A nanobody on a Hyphomicrobiales GNAT-family acetyltransferase: the interface, step by step

The surface covered here is a mix of helix and loop: a greasy patch of aromatic and aliphatic side chains, with exposed backbone and several arginines around it. The target is a GNAT family acetyltransferase from Hyphomicrobiales; enzymes of this family move an acetyl group from acetyl-CoA onto a substrate. The binder is a nanobody. Everything below, structures and outcomes alike, was computed from predicted complexes and their interfaces, not measured.

Target: MPELRPINAAFDRWDDLLELILQSFAYMDPIIDPPSSAKRLTAPLLKDKAAQELGFVVTDGGKLLGCMFCKPEPDSLYIGKFAVHPQAQGRGIGRQLLMAAEEEARSRGLGNLRLETRIELTGNHRRFAGWGFVRTAEKSHPGFERITFIEMRKRLDG
Starting nanobody: QVQLVESGGGLVQAGGSLRLSCTASGRTISNFIMAWFRQAPGKERDRVSAINDDGSYTWYHDSVKGRFTISRDNAKNTVYLQMNSLKPEDTAVYYCAAFGGPDSDVFGGVIYWGQGTQVTVSS

A model of the two together, with the target as the first chain:
Amino acid sequence: MPELRPINAAFDRWDDLLELILQSFAYMDPIIDPPSSAKRLTAPLLKDKAAQELGFVVTDGGKLLGCMFCKPEPDSLYIGKFAVHPQAQGRGIGRQLLMAAEEEARSRGLGNLRLETRIELTGNHRRFAGWGFVRTAEKSHPGFERITFIEMRKRLDG
Amino acid sequence: QVQLVESGGGLVQAGGSLRLSCTASGRTISNFIMAWFRQAPGKERDRVSAINDDGSYTWYHDSVKGRFTISRDNAKNTVYLQMNSLKPEDTAVYYCAAFGGPDSDVFGGVIYWGQGTQVTVSS
Repeated sequence: MPELRPINAAFDRWDDLLELILQSFAYMDPIIDPPSSAKRLTAPLLKDKAAQELGFVVTDGGKLLGCMFCKPEPDSLYIGKFAVHPQAQGRGIGRQLLMAAEEEARSRGLGNLRLETRIELTGNHRRFAGWGFVRTAEKSHPGFERITFIEMRKRLDG
Repeated sequence: QVQLVESGGGLVQAGGSLRLSCTASGRTISNFIMAWFRQAPGKERDRVSAINDDGSYTWYHDSVKGRFTISRDNAKNTVYLQMNSLKPEDTAVYYCAAFGGPDSDVFGGVIYWGQGTQVTVSS
């Protein structure tokens, strides 16, 4: 059974975690503009991110199958780098990570989950909507006149 | 298990037109991002065009903008590439690719490739 664990000081599999993130995000490459910022990520930068944020991994038999990084905000828990290995799709790992984010937010007294996703990824918008998220803002990367990404939020324990 | 089959390639004179089709079997592709790539001899495979799952967003390589149009018909499980004003430099094997899918989490997906169809543009 896949096992979810927080990233702690003993974690040292940074190259494997980077590879998981890069492989998991590759499916967006044909359609998104601008390109994914994950392409500039390195193992040292990822280690620094885990020192600043709440990192979580999912493993099965020693293999990294998923991750996320969470950041507390005044009324929400922000979820970033939410990744599931391409070969582990359809096993409920994304839902497992989401449930862990909900538990973390509740333990901190935060009323919402918050994420950002590219405007082009309309399948993801529908999937998050099915998980209880709603679109709450539309935004643009620097240099773009059009909307390039959206904010989605899920209210907890309404 | 998605199988992608391209068709519509062939030999055409410069300035002519071709319409490529890519039909999927095994699963519906209605939730997939679909793309066309091409590979000329001795070159790497390049992205030509892409379309998101409902067709609301498209992308085109600068070398084909205004000449090529990607579209999809989810009821027929098919994606198309209309190629107009063809040039000899468009000569390549054209591949259909599917990214993501019905079982994918929002944070990853499977990539499926077709076997390709040859397009040859004579001067």

Numbering runs sequentially along each chain, so the nanobody positions are not in an antibody scheme. In the starting model, binder I33 (CDR1) packed on target I31. In CDR2, N52 and D53 hydrogen-bonded around target E120 to G123, D53 also paired with target R126, and Y57 lay on I119 and E120. In CDR3, F99 covered target Y27 and P30, while V106 and F107 reached F82 and F128. Framework R47 hydrogen-bonded to the backbone of target D29 and P30. Each step below is compared with the baseline, meaning the best design up to that point.

Step 1. Y57→K, in CDR2. The tyrosine packed on target I119 and E120. Relative to the baseline, predicted binding deteriorated. The lysine still packed on the same two residues, and binder F107 gained contact with target F25. A likely reason is that a flexible, charged chain replaced an aromatic ring without finding a charged partner. The baseline stayed as it was.

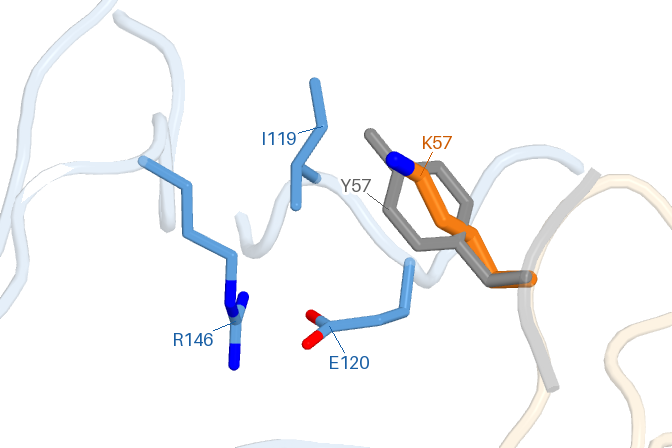
Close-up of Y57→K with target I119, E120 and R146; the old side chain is gray, the new one orange and the target's residues blue. Throughout, dashed lines are the polar contacts of just the one model drawn; some don't hold up in repeat predictions, and the text doesn't count them.

Step 2. F99→Y with V106→I, both in CDR3. F99 packed on target Y27 and P30; V106 packed on N124, R127 and F128. For this double variant, the interface was predicted to bind worse. Y99 kept both of its contacts, while I106 kept R127 and F128 but lost N124. The pair alone can't say which substitution mattered. The baseline was kept.

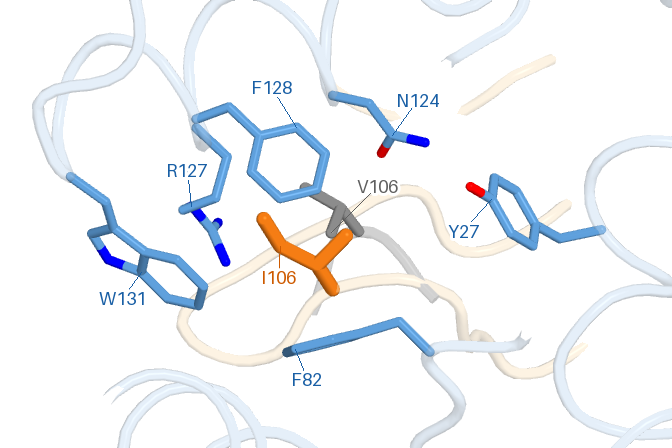
Close-up of V106→I with target Y27, F82, N124, R127, F128 and W131.

Step 3. Y57→R with D105→S. Y57 packed on target I119 and E120; the D105 side chain hydrogen-bonded to the backbone of G94 and packed on V84. The predicted effect was unfavorable for binding. R57 kept its packing but sat close to target R146, a like charge that probably didn't help. S105 now packed on Q89 instead, without the bond to G94. The two contributions weren't separated, and neither substitution was carried forward.

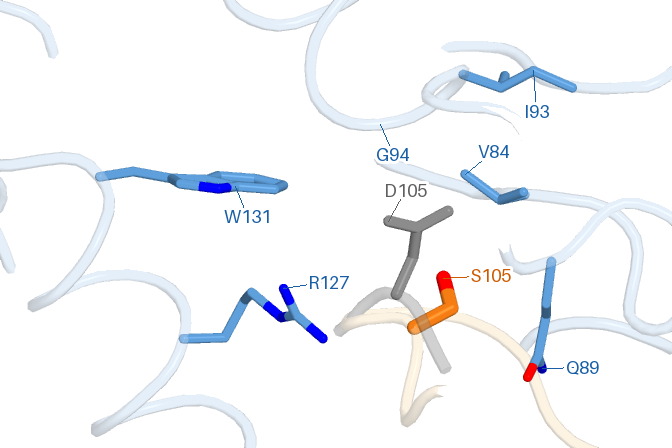
Close-up of D105→S with target V84, Q89, I93, G94, R127 and W131.

Step 4. F99→Y alone. The phenylalanine packed on target Y27 and P30. The variant's predicted affinity probably sank below the baseline. Y99 made the same two contacts, but binder D105 lost its hydrogen bond to the backbone of target G94. The added hydroxyl perhaps sits poorly in a greasy spot. This substitution may account for some or all of the step 2 result, which leaves V106→I unjudged. The baseline stood.

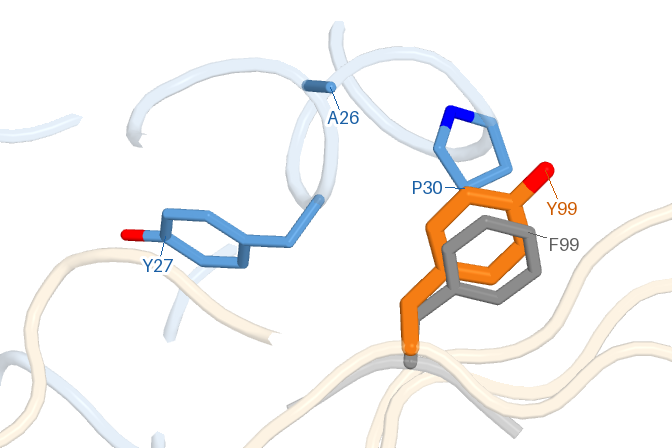
Close-up of F99→Y with target A26, Y27 and P30.

Step 5. N52→M, in CDR2. The asparagine side chain hydrogen-bonded to the backbone of target E120 and to T122, and packed on I31. Relative to the baseline, predicted binding deteriorated badly. The modelled complex was too uncertain to read new contacts from. Methionine can't replace the amide's hydrogen bonds, which is a plausible reason. N52 was retained.

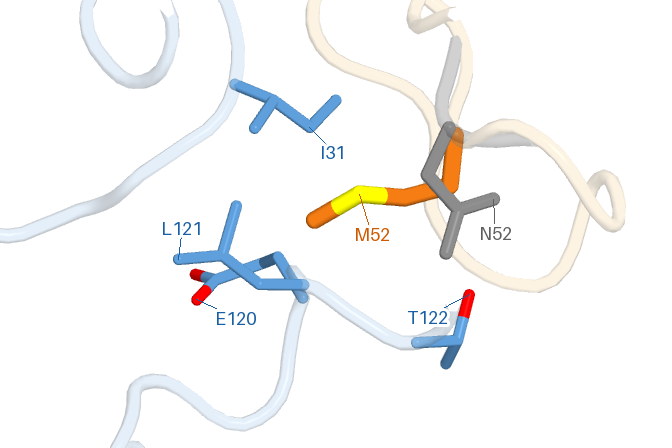
Close-up of N52→M, the variant laid onto the earlier design's pose, with target I31, E120, L121 and T122.

Step 6. N52→R with G109→N. N52 made the contacts just described; G109, in CDR3, only grazed target S24, Y27, P86 and Q89. For this variant, the interface was predicted to bind far worse. Again the placement couldn't be trusted. Arginine is much larger than asparagine and charged, which may not suit this spot, but the share due to G109→N is unknown. Both were dropped.

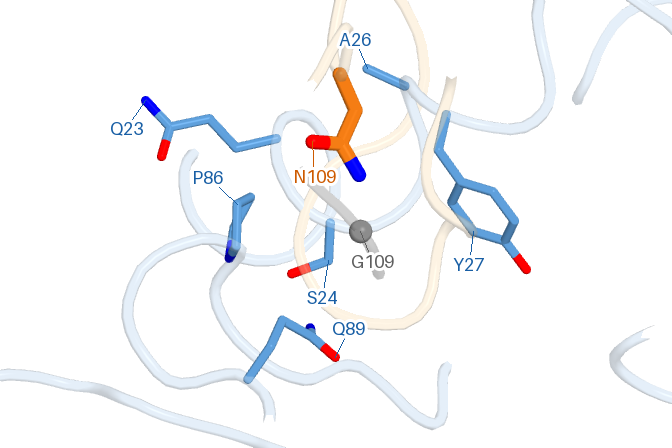
Close-up of G109→N, the variant laid onto the earlier design's pose, with target Q23, S24, A26, Y27, P86 and Q89.

Step 7. I33→M, in CDR1. The isoleucine packed on target I31. The predicted effect was unfavorable for binding. M33 actually touched more of the target, packing on Y27, I31 and L121, so the contacts don't explain the loss. The baseline was unchanged.

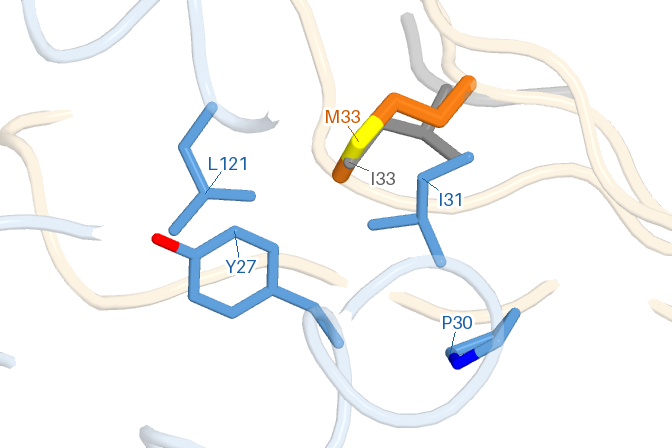
Close-up of I33→M with target Y27, P30, I31 and L121.

Step 8. V106→G. The valine packed on target N124, R127 and F128. The variant's predicted affinity probably rose above the baseline. With no side chain left, G106 instead made backbone hydrogen bonds to Q89 and R127. Presumably the smaller residue let the loop come closer to these polar partners. V106→G was carried forward as the new baseline.

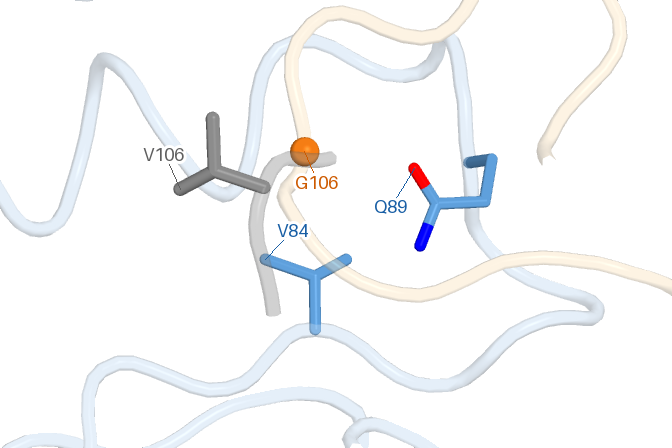
Close-up of V106→G, the old binder laid onto the new pose, with target V84 and Q89.

Step 9. N52→Q with D105→Y. N52 still held the backbone of target E120, T122 and I31; D105 now packed on G92. Relative to the baseline, predicted binding deteriorated badly. No reliable new contacts could be read. Glutamine keeps the amide but is longer, and tyrosine swaps a small acid for a bulky ring; either might be to blame. Neither was kept.

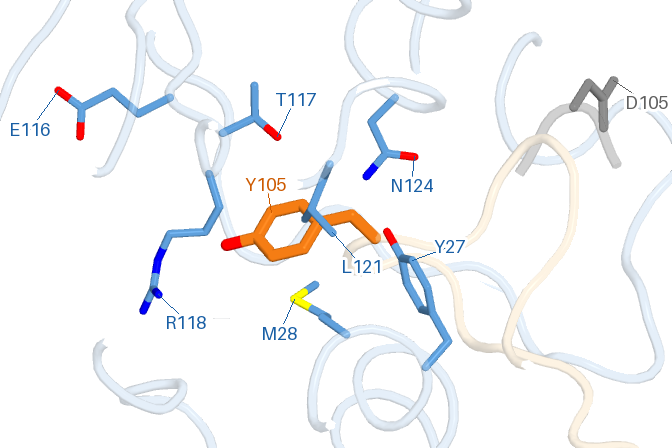
Close-up of D105→Y, the variant laid onto the earlier design's pose, with target Y27, M28, E116, T117, R118, L121 and N124.

Step 10. F99→Y with V110→P. F99 packed on target Y27 and P30, and V110, late in CDR3, packed on P86. For this variant, the interface was predicted to bind far worse. The model gave no dependable placement. F99→Y alone had been less damaging on the earlier baseline, so the proline, which stiffens a backbone, may have added to the harm; it wasn't tested alone. The baseline remained.

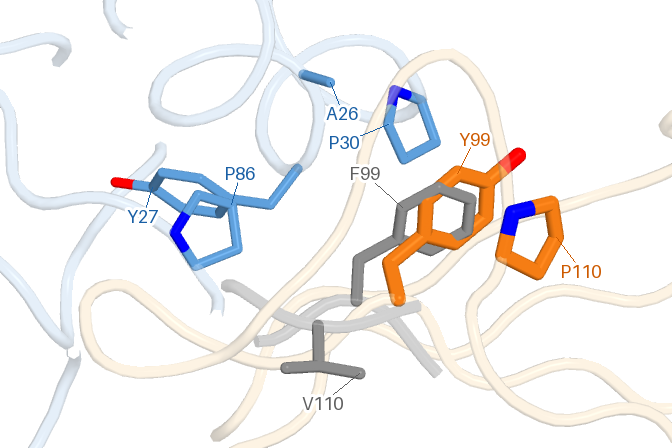
Close-up of F99→Y and V110→P with target A26, Y27, P30 and P86.

Step 11. F99→S. The phenylalanine packed on target Y27 and P30. The predicted effect was unfavorable for binding. S99 hydrogen-bonded to the backbone of Y27 and still packed on that residue, but lost P30. Elsewhere, binder A50, W59 and D105 gained contacts, while I33 lost P30 and F107 lost W131. The small polar side chain probably couldn't replace the ring's greasy surface. F99 was kept.

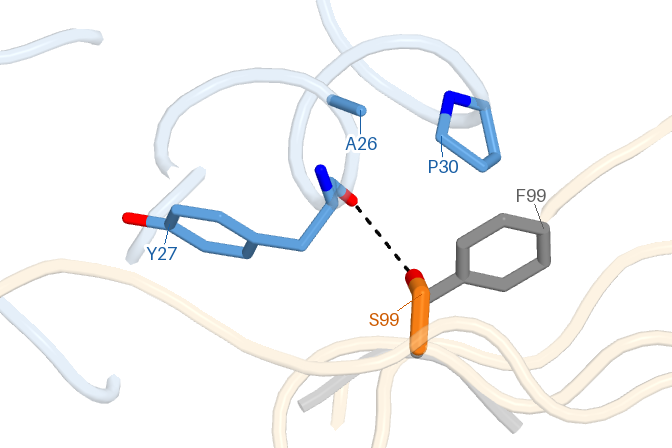
Close-up of F99→S with target A26, Y27 and P30.

Step 12. I33→T. On this baseline the isoleucine packed on target Y27, P30 and I31. The variant's predicted affinity probably sank below the baseline. T33 kept P30 and I31 but lost Y27. F107 gained a backbone hydrogen bond with V84, while G106 lost its own to R127. Threonine is more polar and less greasy, a likely drawback here. I33 stayed.

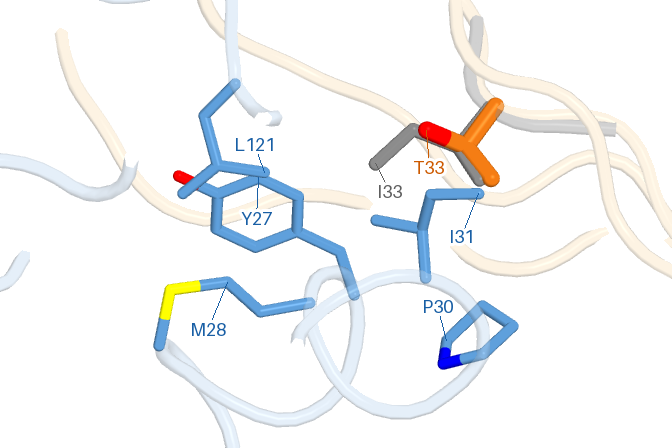
Close-up of I33→T with target Y27, M28, P30, I31 and L121.

Step 13. N52→F. The asparagine held the backbone of target E120 and T122 by hydrogen bonds and packed on I31. Relative to the baseline, predicted binding deteriorated badly. As before at this position, no trustworthy contacts emerged. A large ring that can't replace the amide's hydrogen bonds probably doesn't fit the role. The baseline held.

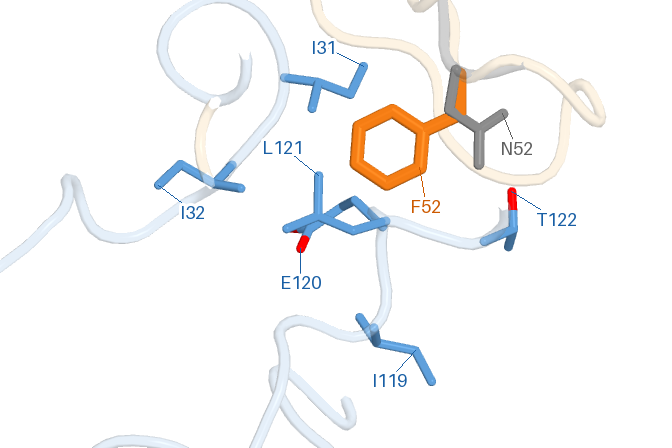
Close-up of N52→F, the variant laid onto the earlier design's pose, with target I31, I32, I119, E120, L121 and T122.

Step 14. G109→A. The glycine only skimmed target S24, Y27, P86 and Q89. For this variant, the interface was predicted to bind no differently. A109 packed on S24 and A26, while G106 lost its backbone hydrogen bond to R127; the gain and loss may have cancelled. The glycine version remained the baseline.

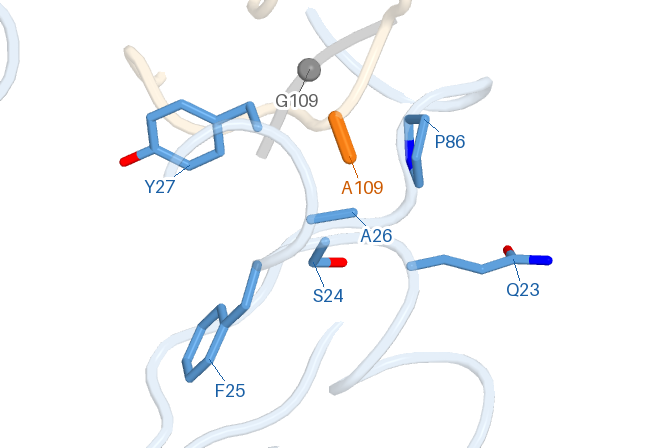
Close-up of G109→A with target Q23, S24, F25, A26, Y27 and P86.

Step 15. Y57→F with D103→G. Y57 packed on target I119 and E120; D103, in CDR3, made only slight contact with G90. The predicted effect was favorable for binding. F57 kept both contacts and added I31, while G103 lightly met R127. Shedding the tyrosine's hydroxyl may suit the greasy side chains there, but the two substitutions weren't separated. Both were carried forward into the new baseline.

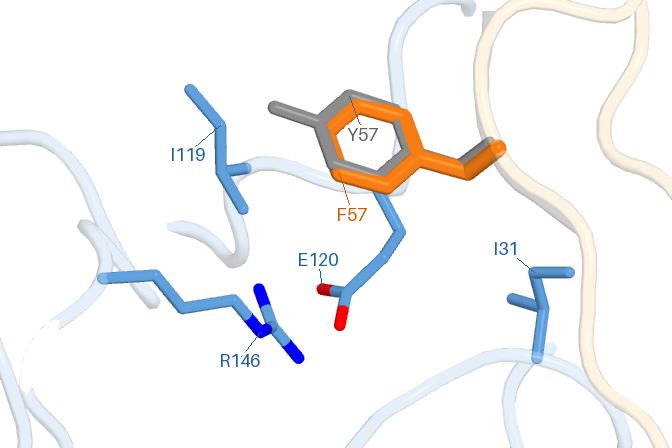
Close-up of Y57→F with target I31, I119, E120 and R146.

Step 16. I51→V, in CDR2. The isoleucine made only marginal contact with target I31. The variant's predicted affinity probably stayed level with the baseline. V51 made the same marginal contact, which fits so small a change in size. I51 was kept.

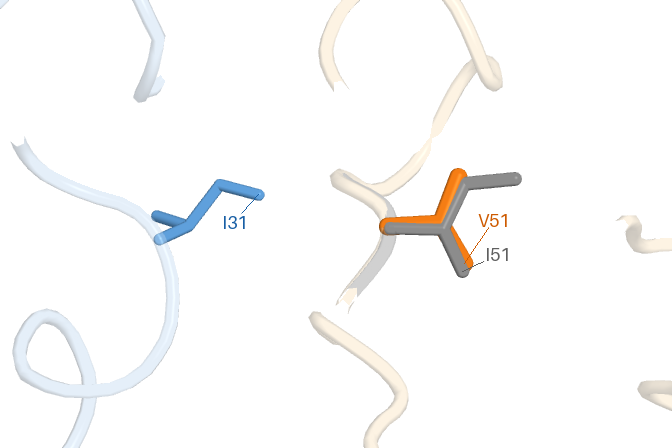
Close-up of I51→V with target I31.

Step 17. G106→I. The glycine now lay lightly against target F82, Q89 and W131. Relative to the baseline, predicted binding deteriorated. I106 packed on F82, F128 and W131, yet F57 lost I31 and V110 lost P86. The extra bulk probably cost more elsewhere than it gained locally. The glycine stayed.

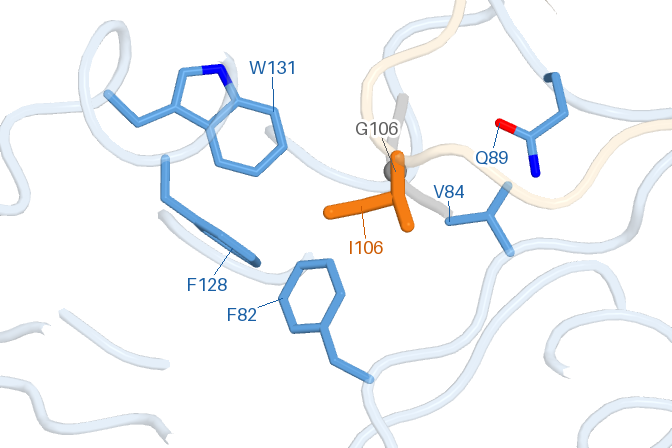
Close-up of G106→I with target F82, V84, Q89, F128 and W131.

Step 18. I33→P with G108→P. I33 packed on target Y27, P30 and I31; G108 had slight contact with S24, Y27, V84, P86 and Q89. For this variant, the interface was predicted to bind far worse. No new contacts could be read with confidence. Two rigid prolines in binding loops are a plausible cause, though neither was tried alone. The baseline was left in place.

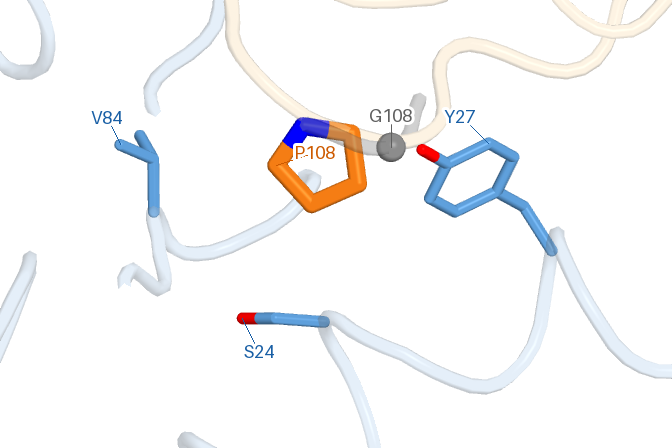
Close-up of G108→P with target S24, Y27 and V84.

The best design overall is therefore the step 15 version, carrying V106→G, Y57→F and D103→G. Its predicted binding is far better than the start's.

Final nanobody: QVQLVESGGGLVQAGGSLRLSCTASGRTISNFIMAWFRQAPGKERDRVSAINDDGSFTWYHDSVKGRFTISRDNAKNTVYLQMNSLKPEDTAVYYCAAFGGPGSDGFGGVIYWGQGTQVTVSS

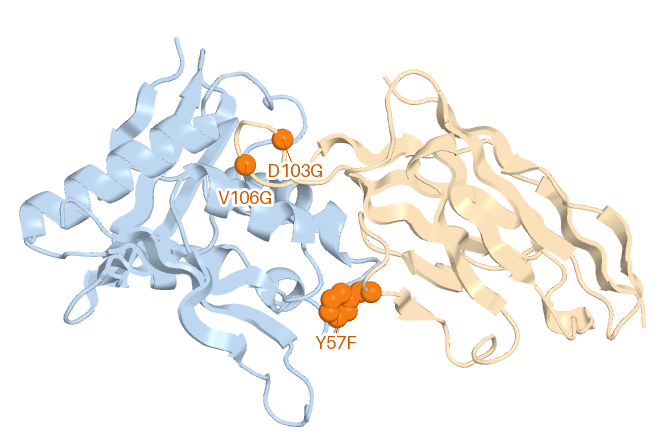
The whole final complex, target pale blue and binder pale orange, with the side chains that differ from the start as orange spheres.

What does this target want from a binder? The predictions favor a greasy CDR1 and CDR3 core over target Y27, P30 and I31: isoleucine at 33, where methionine and threonine both did worse, and phenylalanine at 99, where tyrosine and serine did. Position 52 favors asparagine, small and able to hydrogen-bond near E120; all four replacements were far worse, two of them in pairs. Position 57 favors an uncharged aromatic over lysine or arginine, with phenylalanine ahead of tyrosine only in company with D103→G. Position 106 favors glycine over valine or isoleucine. An acid at 105 looks useful beside the backbone of G90 to G94, but its replacements were only tried in pairs. Positions 51 and 109 tolerated small changes, valine and alanine respectively. Prolines at 33, 108 and 110 are best avoided, with the caution that each was tested alongside another substitution. R47, D53 and F107 also carry contacts in the final model, but were never varied, so their importance is inferred from those contacts alone.